Antibody Fv variants against a PadR family regulator

The target is a PadR family transcriptional regulator from Streptomyces.

Target sequence: MTLPTITVLDVLANSAGENIHGLEICSRAHLGTGTVYPMLSRLEKAGLVSARWEDDQTWQEAANEEWRPRRRYYEITGAGKVALTESQQKPKFRARTAQAEDV

Starting Fv, numbered sequentially along each chain: VH: EVQLVQSGAEVKKPGESLKISCKGSGYKFTDYLIGWVRQMPGKGLEWMGDINSSDTKATYSEKFKVQVTISADKSISTAYLQWSSLKASDTAMYYCARVEYDYFRDKLALVQYWGQGTLVTVSS VL: DIVMTQTPLSLSVTPGQPASISCRSSQSLVDSDGDINLHWYLQKPGQSPQLLIYKASNRKSGVPDRFSGSGSGTDFTLKISRVEAEDVGVYYCSQTDEYPVTFGQGTKVEIK

Predicted structure:
Amino acid sequence: MTLPTITVLDVLANSAGENIHGLEICSRAHLGTGTVYPMLSRLEKAGLVSARWEDDQTWQEAANEEWRPRRRYYEITGAGKVALTESQQKPKFRARTAQAEDV
Amino acid sequence: EVQLVQSGAEVKKPGESLKISCKGSGYKFTDYLIGWVRQMPGKGLEWMGDINSSDTKATYSEKFKVQVTISADKSISTAYLQWSSLKASDTAMYYCARVEYDYFRDKLALVQYWGQGTLVTVSS
Amino acid sequence: DIVMTQTPLSLSVTPGQPASISCRSSQSLVDSDGDINLHWYLQKPGQSPQLLIYKASNRKSGVPDRFSGSGSGTDFTLKISRVEAEDVGVYYCSQTDEYPVTFGQGTKVEIK
Repeated sequence: MTLPTITVLDVLANSAGENIHGLEICSRAHLGTGTVYPMLSRLEKAGLVSARWEDDQTWQEAANEEWRPRRRYYEITGAGKVALTESQQKPKFRARTAQAEDV
Repeated sequence: EVQLVQSGAEVKKPGESLKISCKGSGYKFTDYLIGWVRQMPGKGLEWMGDINSSDTKATYSEKFKVQVTISADKSISTAYLQWSSLKASDTAMYYCARVEYDYFRDKLALVQYWGQGTLVTVSS
Repeated sequence: DIVMTQTPLSLSVTPGQPASISCRSSQSLVDSDGDINLHWYLQKPGQSPQLLIYKASNRKSGVPDRFSGSGSGTDFTLKISRVEAEDVGVYYCSQTDEYPVTFGQGTKVEIK
């Protein structure tokens, strides 16, 4: 798992209970939209995040003031939390290539 | 209030360089694209290109791709349009505009707010 | 590039009378979700363009209800039910369905 992916999952883990959308993830992760949006799609397909659309009434009220695209909100899943925890633990097994690091 | 304030009018000679600016205020600059539009004297509107303020990646209309450089400095909420060597045919009004981008459809969705324009005159 | 064709290119209207502007695109502007990616702008004399109608038929906040947009597919119409002096300028249709953004030639509306 790449560092940008770990960063996005960490943002989502620290946003539990919030309605967090893609631009907000970009801002908090300090990553561009060209990186974050394709990643969110892959993470959703992999079951590491879940997503839902902003409800129609909320969007219509906002769009009447100033039009914007409907938002998609993201949440980290249980599988995503497991993957994040494993990636944040320094992989001691990598330090154990069988020859030098077993000792 | 959303505002786009452009740099002032320019009078230049062919071969000179130029960089004009567009400062956004009243909104989160990194949430939107800034587009650039040319209007030649007595003519209509032409999309030149745009820049994603969050990652500073520019996209160009094919016609303008090698003619101009679009850049941004998000720390001061400012986008730029730049020529390395002006031609008389670059004489025009140049507008910046704030662009809503639809990331799921991967397209510009709406152009809502425009700067006041920068008149560039290139003559010998 | 999507070609946008406006008719007429010039329109002289008696104050208080209706005006109608046509816009035709070289391909459908309806995307897979049913959105119509056609917009209308007014450029008043000496001013920058301003958005009037977005997504074919939606008035931007603050735009008078005498302005209405209609159409789908490739054929679109902007109507002004009663033209006023402040409506003078050049009207542009524009599409955001396919990059780059393209504009119609403009329709100059004058009071006679």

All structures and outcomes here are computed predictions, and none has been tested by experiment.

Step 1. With heavy-chain Y103→I in place, the target is predicted to be engaged far worse than by the parent sequence, here the starting Fv. The tyrosine sits in CDR-H3 and rests against target L23, T33 and Y37. The isoleucine variant has no reliably modelled placement, so its contacts cannot be read. A short, branched side chain probably cannot cover this largely nonpolar patch as a flat ring does. The mutation is dropped.

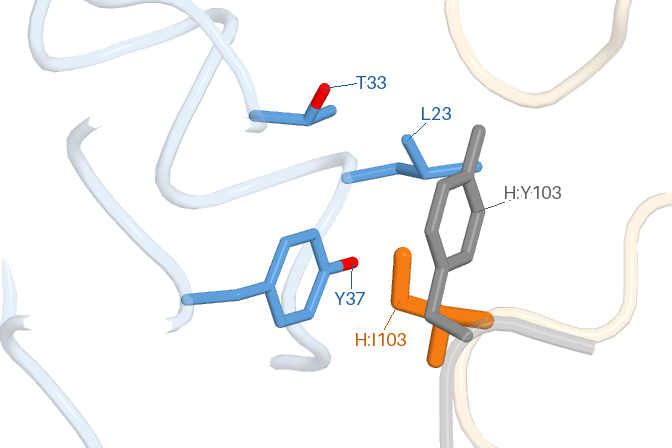
Heavy-chain Y103→I, with the old side chain in gray, the new one in orange, and target L23, T33 and Y37 in blue. Only one of the repeated predictions is pictured each time, with dashes for its possible hydrogen bonds; a bond that most other predictions lack is treated as absent in the text.

Step 2. Scoring of heavy-chain Y103→M places its predicted binding below the parent sequence. Methionine keeps target T33 and Y37 but loses L23, as does heavy-chain D31. Elsewhere, heavy-chain S54 meets target S27 and heavy-chain K28 gains a salt bridge to target E24, though D31 now lies near that same negative charge. A flexible hydrophobic chain seems to replace only part of the ring's packing. The parent sequence stands.

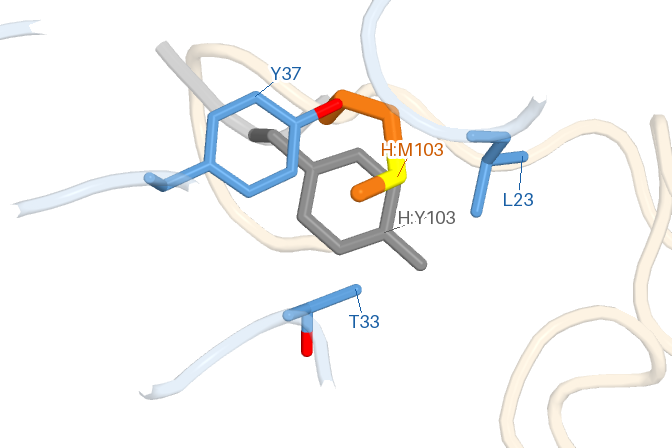
Heavy-chain Y103→M beside target L23, T33 and Y37.

Step 3. The light-chain K55→Y variant is scored against the parent sequence, and its predicted binding is judged worse. Both side chains at this CDR-L2 position lie against target W67, so the ring finds no new partner. Heavy-chain S54 gains a hydrogen bond to target T33, while heavy-chain Y103 loses target L23. The bulkier residue may shift the Fv enough to loosen packing elsewhere. Lysine stays.

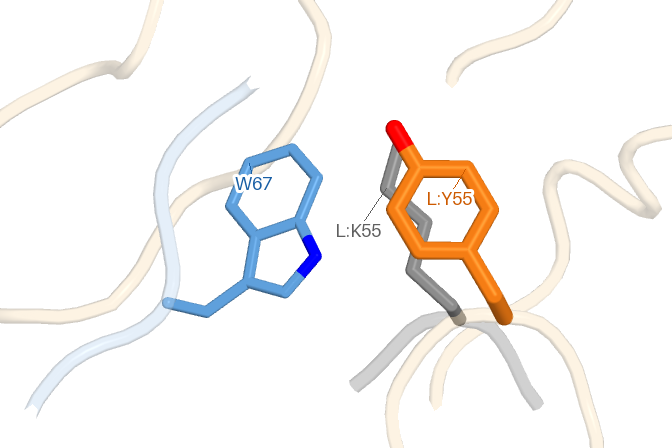
Light-chain K55→Y beside target W67.

Step 4. With heavy-chain Y103→T in place, modelled engagement of the target is far poorer than with the parent sequence. Where tyrosine covers target L23, T33 and Y37, threonine gives no trustworthy bound arrangement. Like isoleucine, it is short and branches next to the backbone, so the two results suggest that this position needs reach and a broad packing surface. The mutation is set aside.

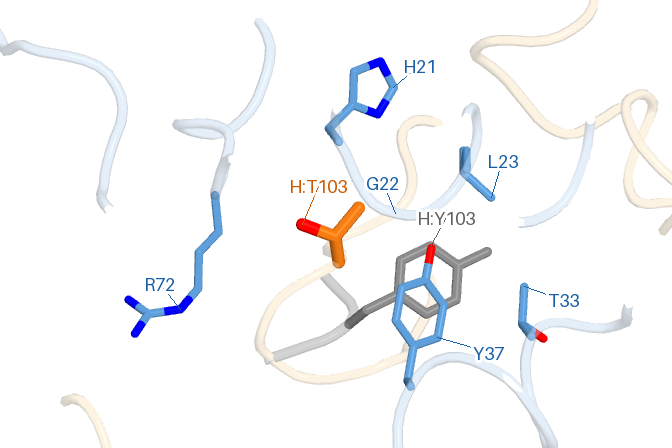
Heavy-chain Y103→T among target residues including L23, T33, Y37 and R72.

Step 5. Scoring of heavy-chain Y101→L puts it far below the parent sequence in predicted binding. This CDR-H3 tyrosine only grazes target P69, yet the leucine variant cannot be placed on the target with confidence. So light a contact does not explain so large a loss. The ring may support the shape of the loop, and it is retained.

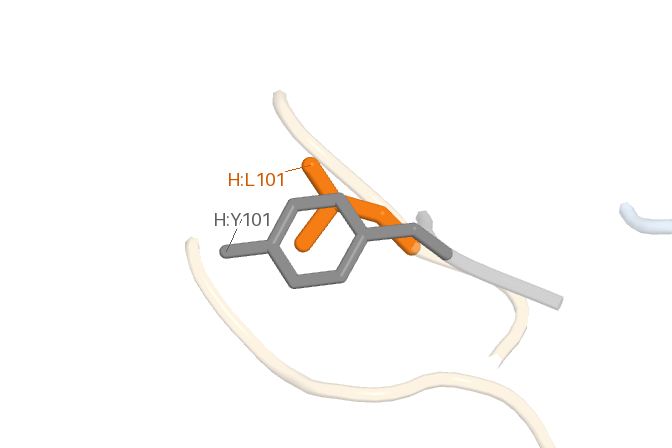
Heavy-chain Y101→L, with no target residue near enough to be drawn.

Step 6. The heavy-chain F104→Y variant is compared with the parent sequence, and its computed binding is judged better. Old and new rings alike sit against target W53 and R72 from CDR-H3. In CDR-H2, heavy-chain S54 gains hydrogen bonds to the backbone and side chain of target T33. The added hydroxyl may suit the polar surroundings of the arginine or help the Fv settle, although it shows no hydrogen bond of its own to the target. The mutation joins the parent sequence.

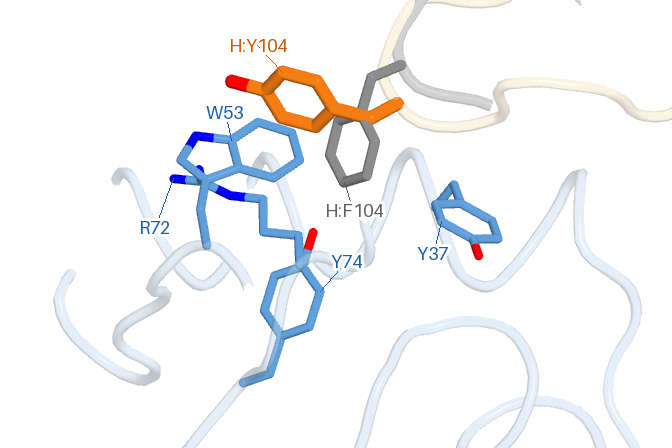
Heavy-chain F104→Y with target Y37, W53, R72 and Y74.

Step 7. With heavy-chain Y32→H in place, the target is predicted to be engaged better than by the parent sequence. Neither residue at this CDR-H1 position makes lasting contact with the target, so the contacts leave the gain unexplained. An indirect effect of the smaller ring on neighbouring loops is possible. Heavy-chain H32 is carried forward alongside Y104.

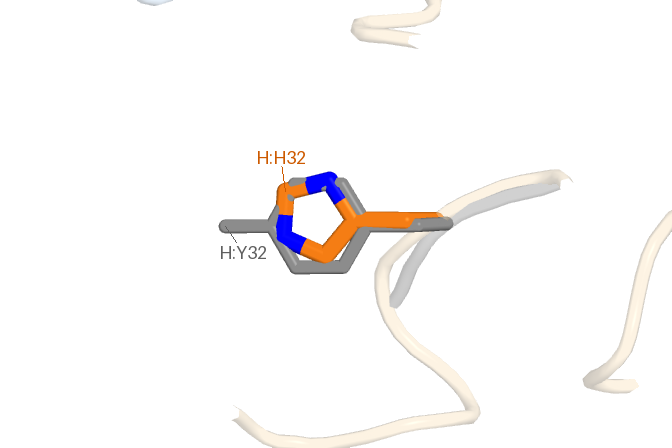
Heavy-chain Y32→H, with no target residue within drawing range.

Step 8. Scoring of heavy-chain Y104→R places its expected binding far below the parent sequence. Tyrosine touches both target W53 and R72, whereas arginine keeps only W53. The hydrogen bond from heavy-chain K28 to target S27 also disappears. Repulsion between the new positive charge and target R72 is a likely cause. Tyrosine remains.

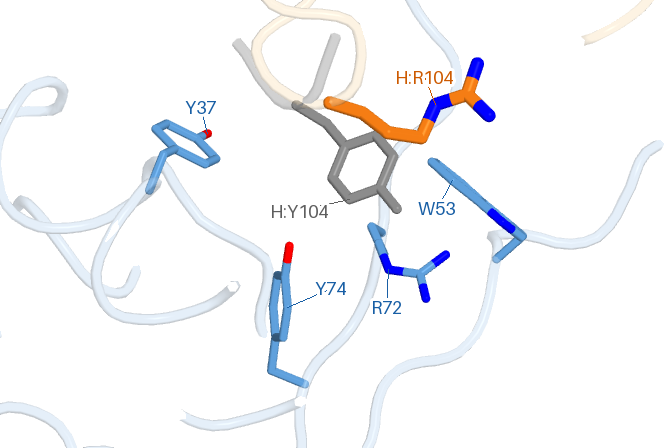
Heavy-chain Y104→R with target Y37, W53, R72 and Y74.

Step 9. The heavy-chain Y113→K variant is scored against the parent sequence, and its predicted binding is judged about equivalent. The tyrosine, at the end of CDR-H3, lies along target E66 and hydrogen-bonds to it. Lysine merely brushes that glutamate and forms no salt bridge despite its opposite charge. The tyrosine's contacts appear dispensable, perhaps because heavy-chain R98 already pairs with target E66. The parent sequence is unchanged.

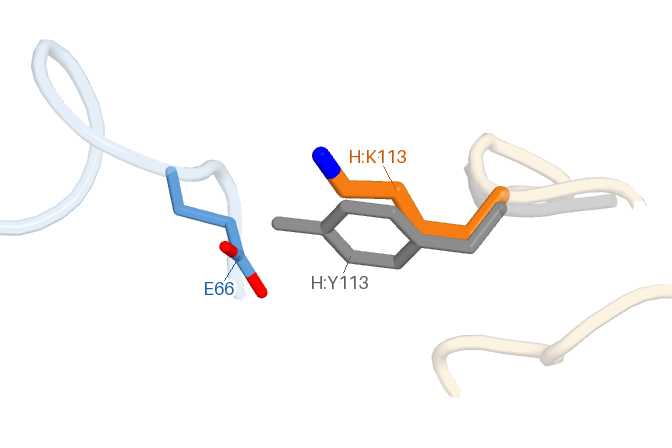
Heavy-chain Y113→K beside target E66.

Step 10. With heavy-chain S54→N in place, the target is expected to be engaged about as well as by the parent sequence. Both serine and asparagine hydrogen-bond to the backbone of target T33, and asparagine also leans against that residue. Either small polar side chain seems able to supply the bond, and the extra packing brings no evident benefit. Serine is kept.

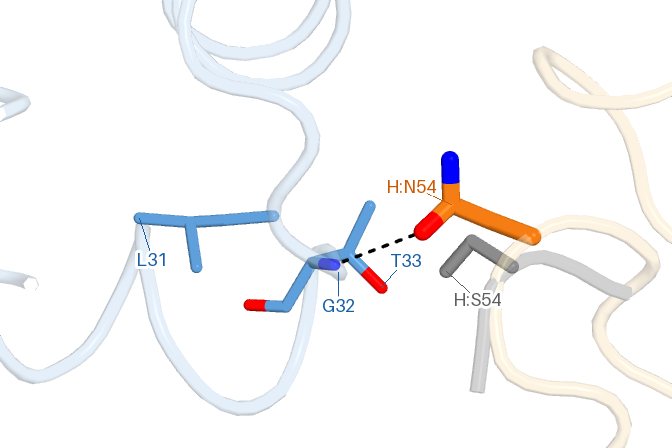
Heavy-chain S54→N next to target L31, G32 and T33.

Step 11. Scoring of heavy-chain A109→L ranks it below the parent sequence in modelled binding. This CDR-H3 alanine sits against target W67, and leucine extends to target P69 as well. However, heavy-chain D102 loses its contact with target P69, and light-chain K55 loses target W67. The larger side chain probably crowds out its neighbours, gaining surface at their expense. Alanine stays.

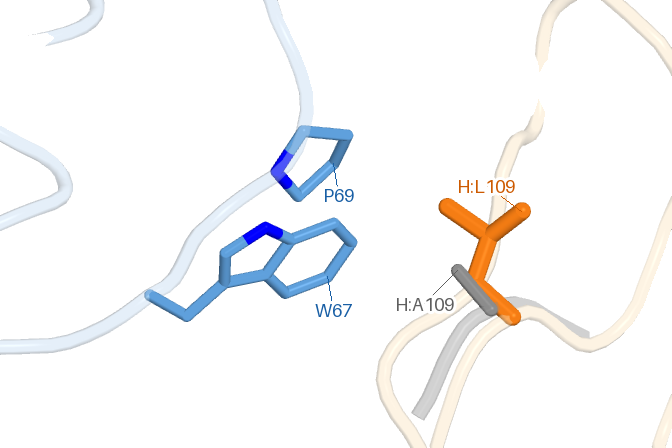
Heavy-chain A109→L with target W67 and P69.

Step 12. The heavy-chain Y103→F variant is weighed against the parent sequence, and its predicted binding is judged better. Phenylalanine covers the same target residues as tyrosine: L23, T33 and Y37. The ring therefore seems to do the work. The tyrosine hydroxyl shows no hydrogen bond to the target, and removing it may spare the cost of taking a polar group out of water. The mutation enters the parent sequence.

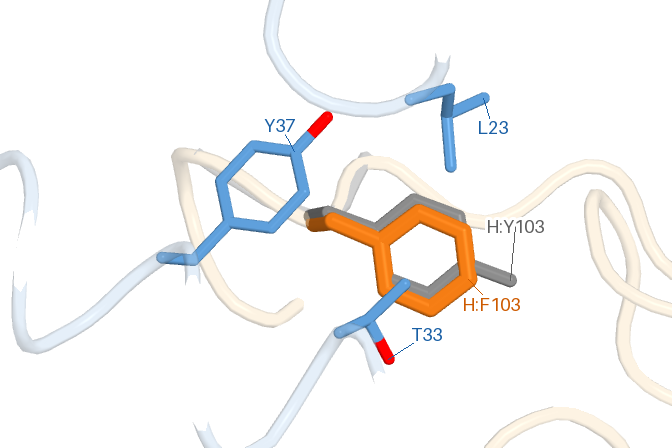
Heavy-chain Y103→F beside target L23, T33 and Y37.

Step 13. With heavy-chain F103→W in place, predicted engagement of the target is worse than with the parent sequence. Tryptophan still meets target L23, T33 and Y37, so no lost partner accounts for the decline. Its larger double ring plausibly fits the patch less well, which suggests that size matters as well as aromatic character. Phenylalanine is retained.

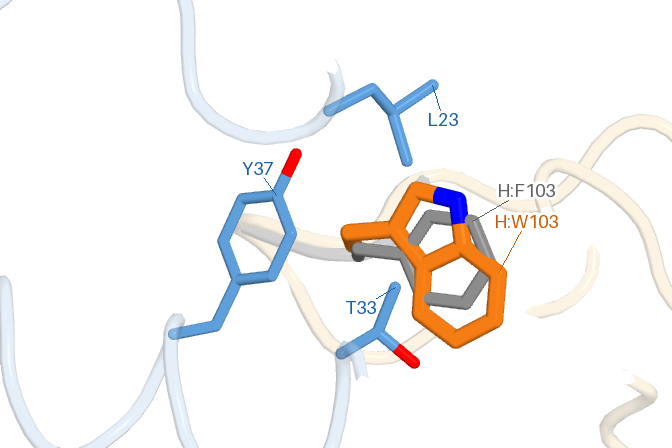
Heavy-chain F103→W beside target L23, T33 and Y37.

Step 14. Scoring of light-chain Y54→H places it roughly level with the parent sequence in computed binding. This framework tyrosine rests on target W67 and hydrogen-bonds to the backbone of target A63. Histidine preserves the packing but gives up the bond, suggesting that a ring against the tryptophan is enough here. The mutation is not carried forward.

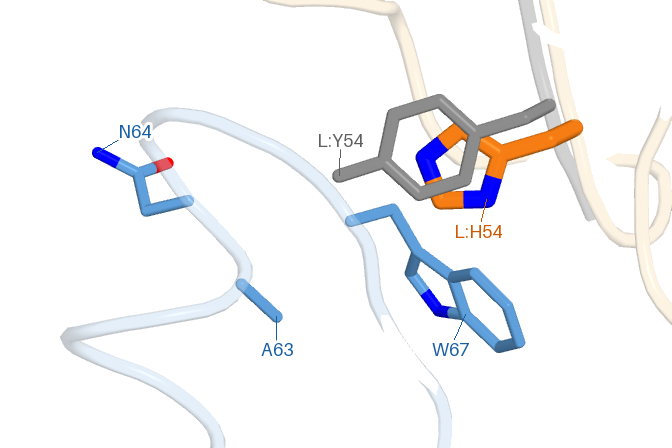
Light-chain Y54→H with target A63, N64 and W67.

Step 15. The heavy-chain Y104→E variant is scored against the parent sequence, and its predicted binding is judged about the same. Glutamate keeps the tyrosine's contacts with target W53 and R72, adds target Y37 and Y74, and hydrogen-bonds to Y74. Heavy-chain R105 also comes to lie against target W53. These contacts, with a negative charge near target R72, may compensate for the missing ring. The parent sequence keeps tyrosine.

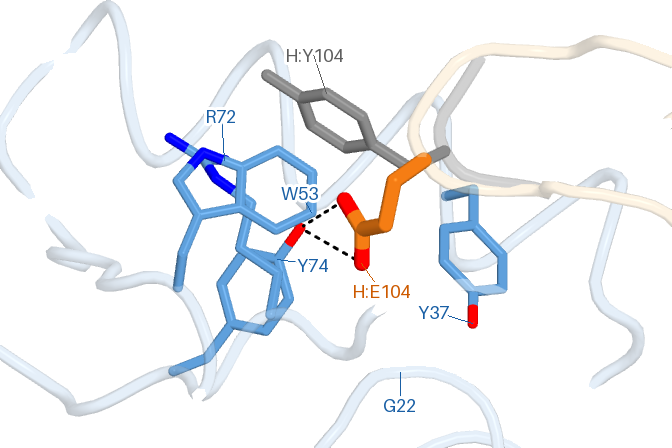
Heavy-chain Y104→E among target residues including Y37, W53, R72 and Y74.

The best design of the series carries heavy-chain Y32→H, Y103→F and F104→Y. It is predicted to bind far better than the starting Fv, and its interface is modelled with confidence.

Final sequence: VH: EVQLVQSGAEVKKPGESLKISCKGSGYKFTDHLIGWVRQMPGKGLEWMGDINSSDTKATYSEKFKVQVTISADKSISTAYLQWSSLKASDTAMYYCARVEYDFYRDKLALVQYWGQGTLVTVSS VL: DIVMTQTPLSLSVTPGQPASISCRSSQSLVDSDGDINLHWYLQKPGQSPQLLIYKASNRKSGVPDRFSGSGSGTDFTLKISRVEAEDVGVYYCSQTDEYPVTFGQGTKVEIK

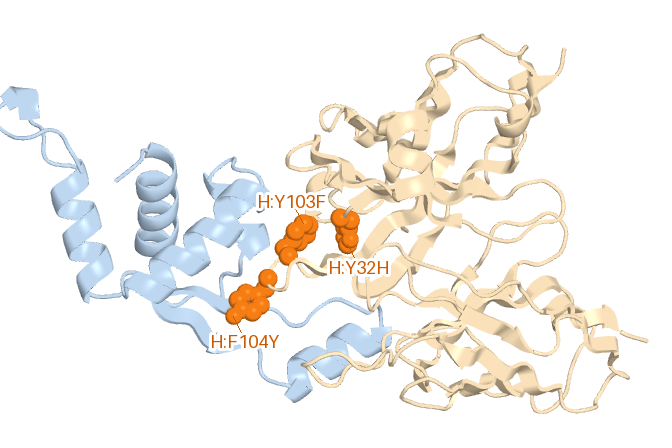
The whole final complex, with the target in pale blue, the Fv in pale orange, and the side chains that differ from the start as orange spheres.

Against this target, the predictions favor an interface built around CDR-H3. At heavy-chain 103, facing target L23, T33 and Y37, they prefer a plain phenyl ring. Tyrosine, tryptophan and methionine do less well, and short branched residues do far worse. At heavy-chain 104, beside target W53 and R72, they favor an oxygen-tipped side chain, either tyrosine or glutamate, and strongly disfavor positively charged arginine.

Target W67 is the other focus, surrounded by heavy-chain E100, A109 and L110 and light-chain Y54 and K55, with heavy-chain Q112 bonded to its backbone. Here the predictions favor avoiding extra bulk: alanine over leucine at heavy-chain 109, and lysine over tyrosine at light-chain 55. Either tyrosine or histidine serves at light-chain 54.

Among the polar contacts, heavy-chain 54 accepts serine or asparagine, and heavy-chain 113 accepts tyrosine or lysine. Heavy-chain K28, N52 and R98 pair with target S27, T33 and E66 respectively, but no step tests their importance. Finally, the predictions favor tyrosine over leucine at heavy-chain 101 and histidine over tyrosine at heavy-chain 32, so a position with little or no target contact should not be assumed free to change.